# Substitutions in a minibinder against 5-formyltetrahydrofolate cyclo-ligase

The target is 5-formyltetrahydrofolate cyclo-ligase from Mediterraneibacter.

Target sequence: MEQKKDIRKRILKKRSQLSEKLWEEYSASIATLLISHPIFEEAEIVYGYMPIRNEVDTLPILEEAFRLHKKVALPKVLSKTEMQFFEVESFQELTPGAYGILEPQTEHPAMAEEGLMLMPGACFDRELHRIGYGGGYYDRFLEAHPHFTTAALAFTLQCLEQIPWDPHDIRPEYLFTEQEIRSRT

Starting binder sequence: MKLSKYFKKSYRRLLKKHPNFNPEALPDFLIQQAILNYDDDDDDEFEEELESIYEFFKEIVKER

A model of the two together, with the target as the first chain:
């Protein structure tokens, strides 16, 4: 059986080979599926993430959350083992001319006990097991905050039939790809 | 590390939609996410990535 670390590296390399056109099209499809889904429509707060590298492009999802006046929270690393989420105002308040704010050092830690959590990851299987990036940040956070609705965002190329998993690994409730929405059974 | 230029296009698109949005607000958020999404086997590539993120938004500031 291939190890988690080896699978992660192989799949992330495959993701990095995705063409720009397909990256844009798949990201847009994922965003459309999520924005139109009840878990997004009903959420009052979205715990999101900023896209980096070859991640699914979450910016349209965050823009829509702001447009709908949902609260948005983004993560900040507090230590090698701990992250916290902090509320981010609106994109209008990010403009230097009007409000001039959006700082990772805001004094508004997100205190919600529930909401919609968007999760990145390297690899997923048909039972929604997840291989993350190795730091365990989301697993530890969600273990302490068990009432979030969890939605992983990934390209179909990141989905395998079966991956190795540990009992303490968090399984997202939903997985959104450019082709389908999966949910835990 | 070479950053995918694809995510940079998404940020350029965001900043065009919001011409008053301060691009200098973004690097810290991307840095946090780069740390969270980091498989930490190569510190030299990671440091190059952080520098690349700051360089990208400096370029956008100069273009405005």
């Amino acid at each position: 059986m291939e190890q988690k670390k080896d699978i992660r590296k192989r799949i992330l390399k495959k993701r990095s080979q995705l063409s720009e056109k397909l990256w844009e099209e798949y990201s847009a499809s994922i965003a459309t599926l999520l924005i139109s889904h009840p878990i997004f429509e009903e959420a009052e707060i979205v715990y999101g993430y900023m896209p980096i590298r070859n991640e699914v492009d979450t910016l349209p999802i965050l823009e829509e959350a702001f447009r709908l006046h949902k609260k948005v929270a983004l993560p900040k690393v507090l230590s090698k083992t701990e992250m916290q989420f902090f509320e981010v105002e609106s994109f209008q308040e990010l403009t230097p001319g009007a409000y001039g704010i959006l700082e990772p050092q805001t004094e508004h830690p997100a205190m919600a006990e529930e909401g919609l959590m968007l999760m990145p990851g390297a690899c997923f299987d048909r039972e929604l097991h997840r291989i993350g990036y190795g730091g365990g940040y989301y697993d530890r956070f969600l273990e302490a905050h068990p009432h979030f609705t969890t939605a992983a965002l990934a390209f179909t190329l990141q989905c395998l039939e079966q991956i190795p998993w540990d009992p303490h690994d968090i399984r997202p409730e939903y997985l959104f790809t450019e082709q389908e929405i999966r949910s835990r059974t | 590390m070479k950053l995918s230029k694809y995510f940079k296009k998404s940020y350029r698109r965001l900043l065009k939609k919001h011409p008053n949005f301060n691009p200098e607000a973004l690097p810290d958020f991307l840095i946090q996410q780069a740390i969270l999404n980091y498989d930490d086997d190569d510190d030299d590539e990671f440091e190059e990535e952080l520098e690349s993120i700051y360089e990208f938004f400096k370029e956008i500031v100069k273009e405005r």

Every structure and effect here is computed, with each verdict coming from a prediction of the interface rather than an assay.

1. What do Y6Q, in the binder's first helix, and H18N, in the loop after it, do together? The design ranks about the same, so the start remains the running best. Q6 keeps the tyrosine's contact with target W23 and hydrogen bonds to N54 and the L18 backbone instead of the E20 backbone. N18 exchanges target E63 and F91 for a hydrogen bond to Q92. The two changes may each be neutral, or they may cancel.

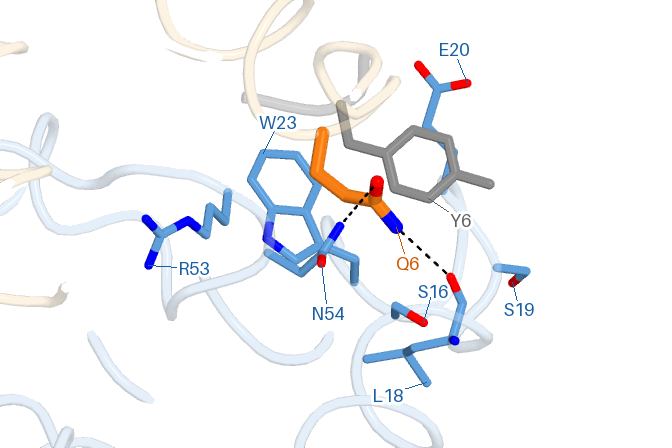
Y6Q near target L18, E20, W23 and N54, with the old side chain in gray, the new one in orange and target residues in blue. In every panel, a dashed line is a polar contact in that particular model; the text counts only contacts that most of the models share.

2. How does F29A, in the binder's second helix, fare? It is predicted to diminish binding sharply. The phenylalanine rests against target L74. Alanine still touches L74 and adds M50, but the binder shifts: its F7 loses target I52, and its Y11 loses P51. The ring probably supplies bulk that keeps both helices seated.

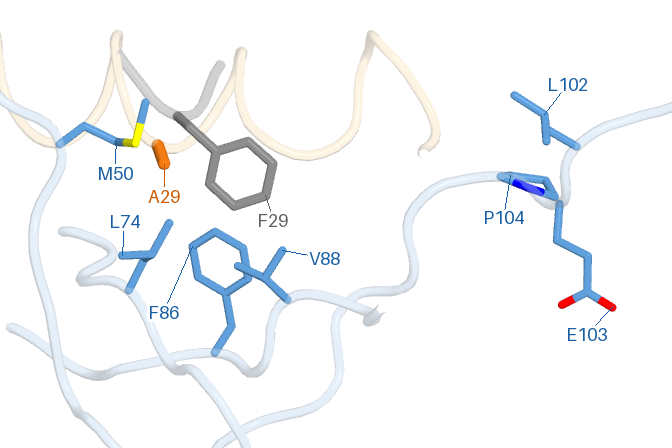
F29A with target M50, L74 and neighboring residues.

3. What happens with L14V in the first helix and L36F in the second? The predicted effect is strongly negative, and the binder cannot be placed reliably. In the running best, L14 meets target L59, E63 and F91, while L36 sits among P75, V77, M83 and Y137. Valine may fall short or phenylalanine may crowd its site, but the pair cannot be separated.

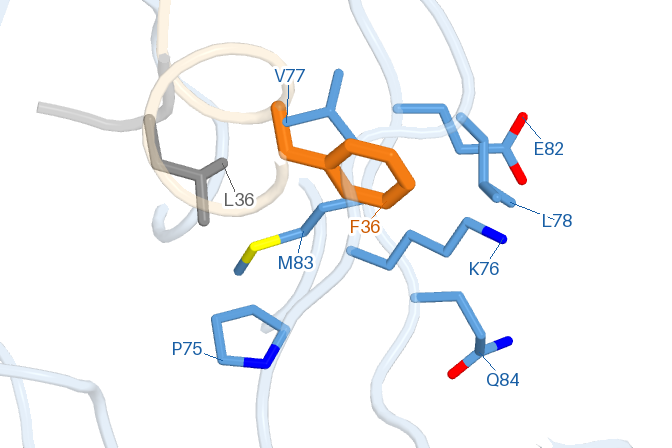
L36F, overlaid on the running best's pose, near target P75, V77 and M83.

4. What about E49F, in the binder's third helix? This design ranks far lower. The glutamate lies against target R53 and forms a salt bridge with it, whereas phenylalanine touches I52 instead. Replacing a charge partner with a hydrophobic ring beside an arginine plausibly contributes to the drop.

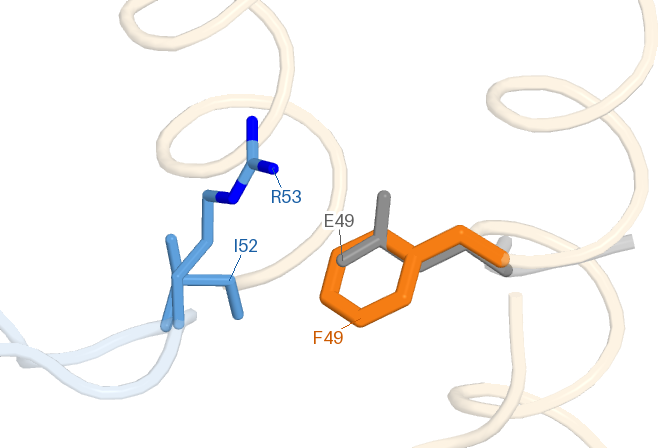
E49F beside target I52 and R53.

5. What does L14F do at the end of the first helix? It is predicted to diminish binding greatly. Phenylalanine keeps the leucine's neighbors, target L59, E63 and F91, and also reaches L94. The contacts alone do not explain the loss, though a broad, rigid ring may fit less comfortably than leucine.

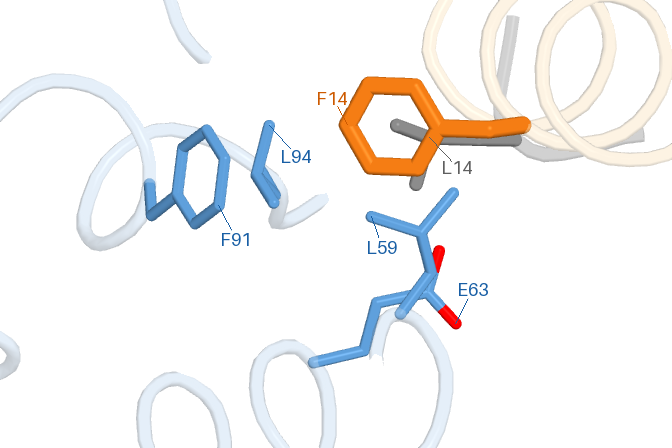
L14F among target L59, E63, F91 and L94.

6. How does the binder respond to Y6P together with F29A? It ranks much lower. P6 stays against target E20 and W23 but loses S19 and the hydrogen bond to the E20 backbone, while A29 leaves L74 and only grazes M50. Proline can disturb a helix, but F29A was already costly alone, so the share due to Y6P is unknown.

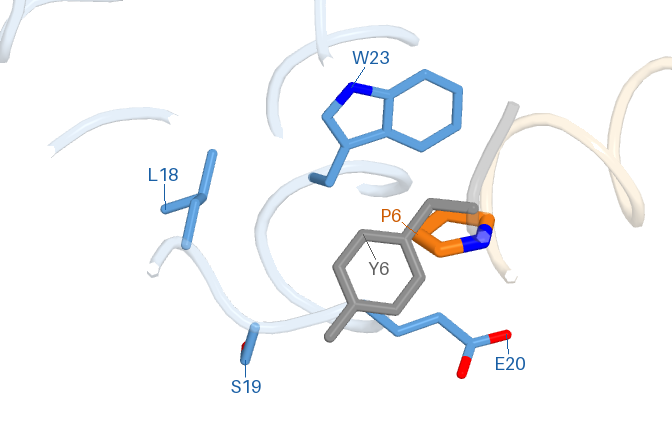
Y6P near target S19, E20 and W23.

7. What comes of K9Q in the first helix and N37Q in the second? The predicted effect is negative. K9 forms salt bridges with target E20 and E24, which the neutral glutamine hardly reaches. Q37 keeps the asparagine's hydrogen bond to target E55 and its contact with Y133, adds I52, and loses a backbone hydrogen bond with R53. The missing positive charge is a likely cause, though it is not tested alone.

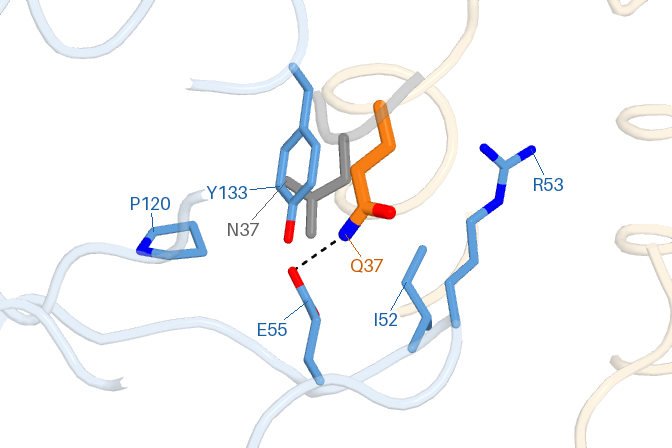
N37Q with target I52, R53, E55 and Y133.

8. What if F7I in the first helix is paired with N37P in the second? The variant ranks far lower and has no trustworthy placement on the target. In the running best, F7 lies against target I52 and R53, and N37 hydrogen bonds with R53 and E55. Proline lacks both a backbone NH and a polar side chain, and isoleucine has less reach than phenylalanine, so either could be responsible.

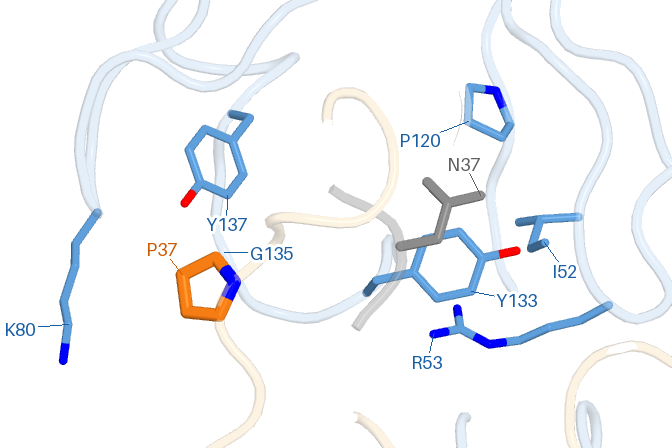
N37P, overlaid on the running best's pose, near target I52, R53 and Y133.

9. How does F21I, in the loop between the first two helices, turn out? It is predicted to boost binding and becomes the running best. The phenylalanine touched target L94, while isoleucine settles against F91 and Q92. Binder A25 now reaches target P96, and binder F29 and Q33 reach M50, suggesting that the smaller side chain lets this stretch sit closer. Binder E49 loses its salt bridge to target R53, so that loss alone is unlikely to explain trial 4.

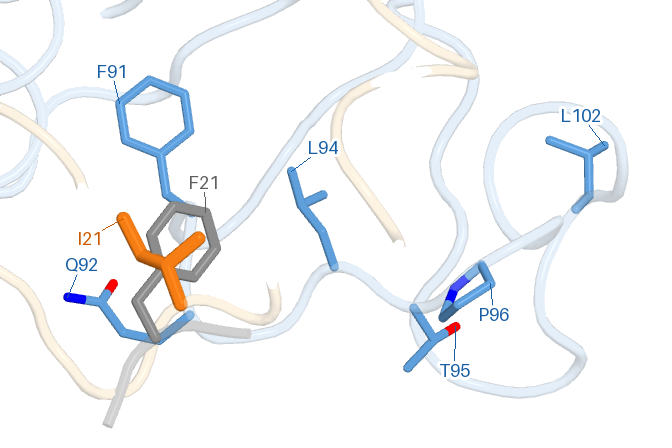
F21I near target F91, Q92, L94 and P96.

10. With I21 in place, what do Y11K in the first helix and E49A in the third do? Their predicted effect is strongly negative, leaving the binder's position uncertain. Y11 had covered target M50, P51 and L59 and hydrogen bonded to the P51 backbone, a largely nonpolar site that seems ill suited to lysine. E49 was only brushing target R53, which makes Y11K the likelier cause without proving it.

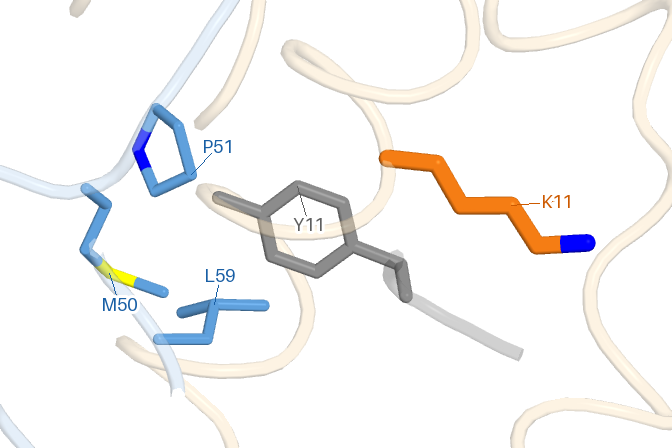
Y11K, overlaid on the running best's pose, with target M50, P51 and L59.

11. What does the loop substitution H18N do by itself? The design ranks lower. In the running best, histidine hydrogen bonds to both target E63 and Q92, but asparagine keeps only E63. Binder I21 also loses Q92, and binder D28 and Q32 lose target G97 and Y99, respectively. Histidine seems better able to span this gap, although in trial 1, on a different background, N18 reached Q92 instead and that pair cost nothing overall.

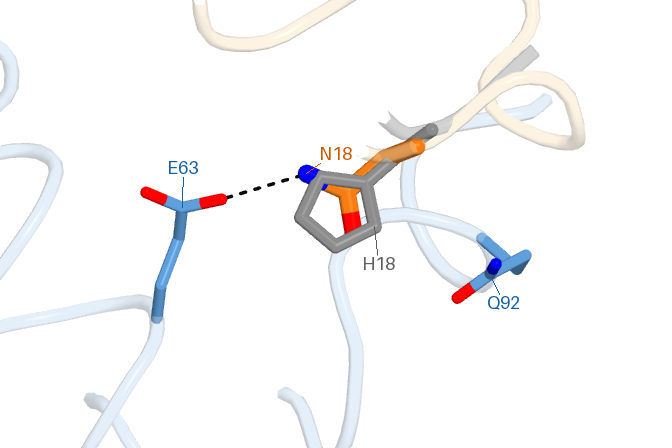
H18N with target E63 and Q92.

12. How do S10R in the first helix and N37G in the second fare? Together they are predicted to diminish binding severely. Serine's hydrogen bond to target D57 gives way to arginine salt bridges with D57 and E63 and contacts with W23 and L59, but binder K9 loses its bridge to target E24. Glycine gives up the hydrogen bonds with target R53 and E55 and may loosen the helix. The new charge pairs do not make up for whatever the two substitutions cost.

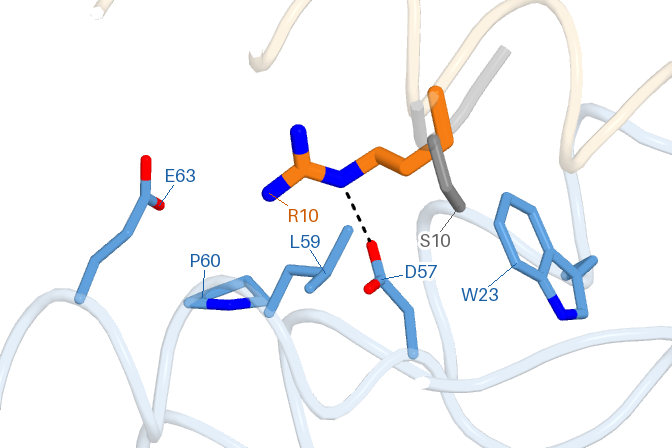
S10R among target W23, D57, L59 and E63.

13. What happens when Y6Q and N37Q are combined? The predicted effect is positive, and both are carried into the running best. Q6 keeps target E20, W23 and the hydrogen bond to the L18 backbone, gives up S16 and S19, and turns the contact with N54 into a hydrogen bond. Q37 retains target I52, E55 and Y133 but releases R53, which regains its salt bridge with binder E49. The amides appear to suit these partly polar sites, but neither can take sole credit. The result also adds to the suspicion of K9Q in trial 7.

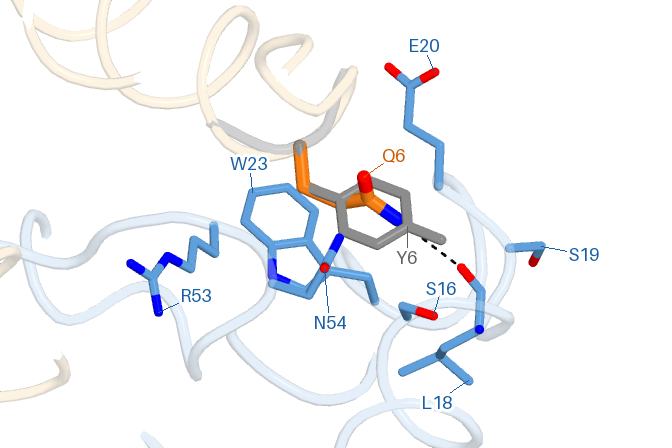
Y6Q with target S16, L18, E20, W23 and N54.

14. What do F7M in the first helix and L30F in the second bring? A much lower rank. Both original residues touch target I52. M7 makes no consistent contact with the target, while F30 keeps I52 and adds M50, which binder Y11 loses. The new ring may displace Y11, or the missing ring at position 7 may leave a gap.

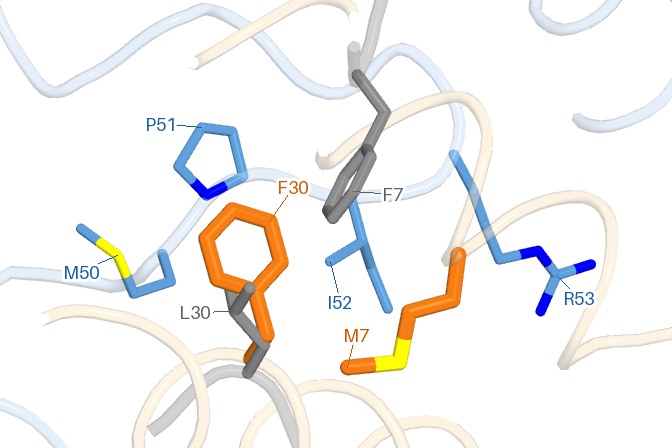
L30F and F7M near target M50, P51, I52 and R53.

15. What is the effect of S10I in the first helix with Y54E in the third? The prediction is strongly negative. Isoleucine replaces the hydrogen bond to target D57 with contacts to W23, P51, D57 and L59, and binder Y11 loses P51 and L59. As in trial 12, position 10 may have too little room for a larger residue. Binder position 54 has no lasting target contact in either form, though Y54E could affect the binder's own fold.

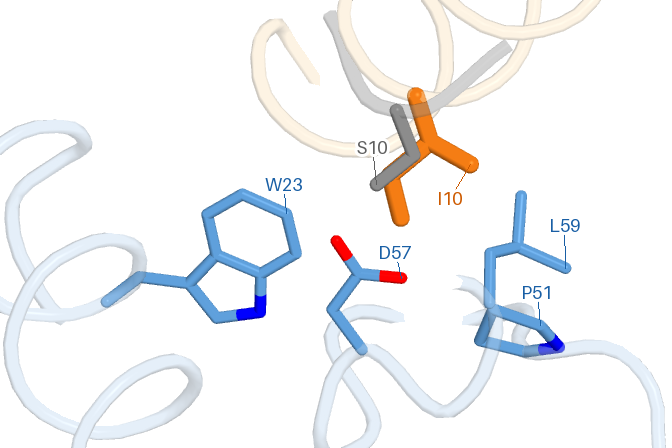
S10I among target W23, P51, D57 and L59.

16. How does E24V, at the start of the binder's second helix, fare? It ranks far lower. Glutamate and valine alike only skim target P96, so the direct contacts do not explain the result. Binder Q6 loses target E20 and binder Q33 loses Y49, hinting at an indirect effect, perhaps because valine suits the start of a helix less well.

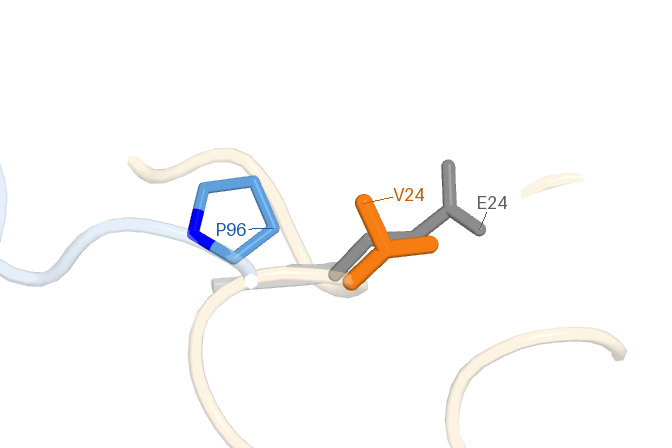
Binder E24V beside target P96.

The best design overall comes from trial 13 and carries Y6Q, F21I and N37Q. It ranks far higher than the start, and its interface is predicted with confidence.

Final binder sequence: MKLSKQFKKSYRRLLKKHPNINPEALPDFLIQQAILQYDDDDDDEFEEELESIYEFFKEIVKER

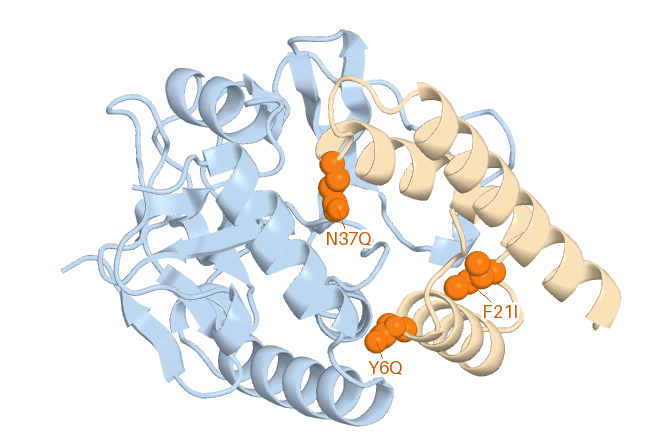
The final complex, with the target in pale blue, the binder in pale orange and side chains that differ from the start as orange spheres.

The predictions favor a binder whose first two helices present closely fitted hydrophobic side chains. Binder F7 and L30 meet target I52, Y11 covers M50, P51 and L59, L14 sits by L59 and F91, and L36 rests among P75, V77, M83 and Y137. Single substitutions give the clearest guidance: leucine over phenylalanine at binder position 14, isoleucine over phenylalanine at 21, and phenylalanine over alanine at 29.

Around these, the favored design answers the target's acidic E20, E24, D57 and E63 with binder K9, R13 and K17, a small hydrogen-bonding serine at 10 and histidine at 18. Glutamines at 6 and 37, favored as a pair, hydrogen bond to target N54 and E55. Glutamate is preferred to the hydrophobic residues tried alone at binder positions 24 and 49.

The predictions argue against adding bulk merely to gain contacts, and against stripping the ring from position 29. On weaker evidence from paired substitutions, they also discourage enlarging S10, replacing F7, neutralizing K9, putting a charge at position 11, and placing proline or glycine in the contacting helices.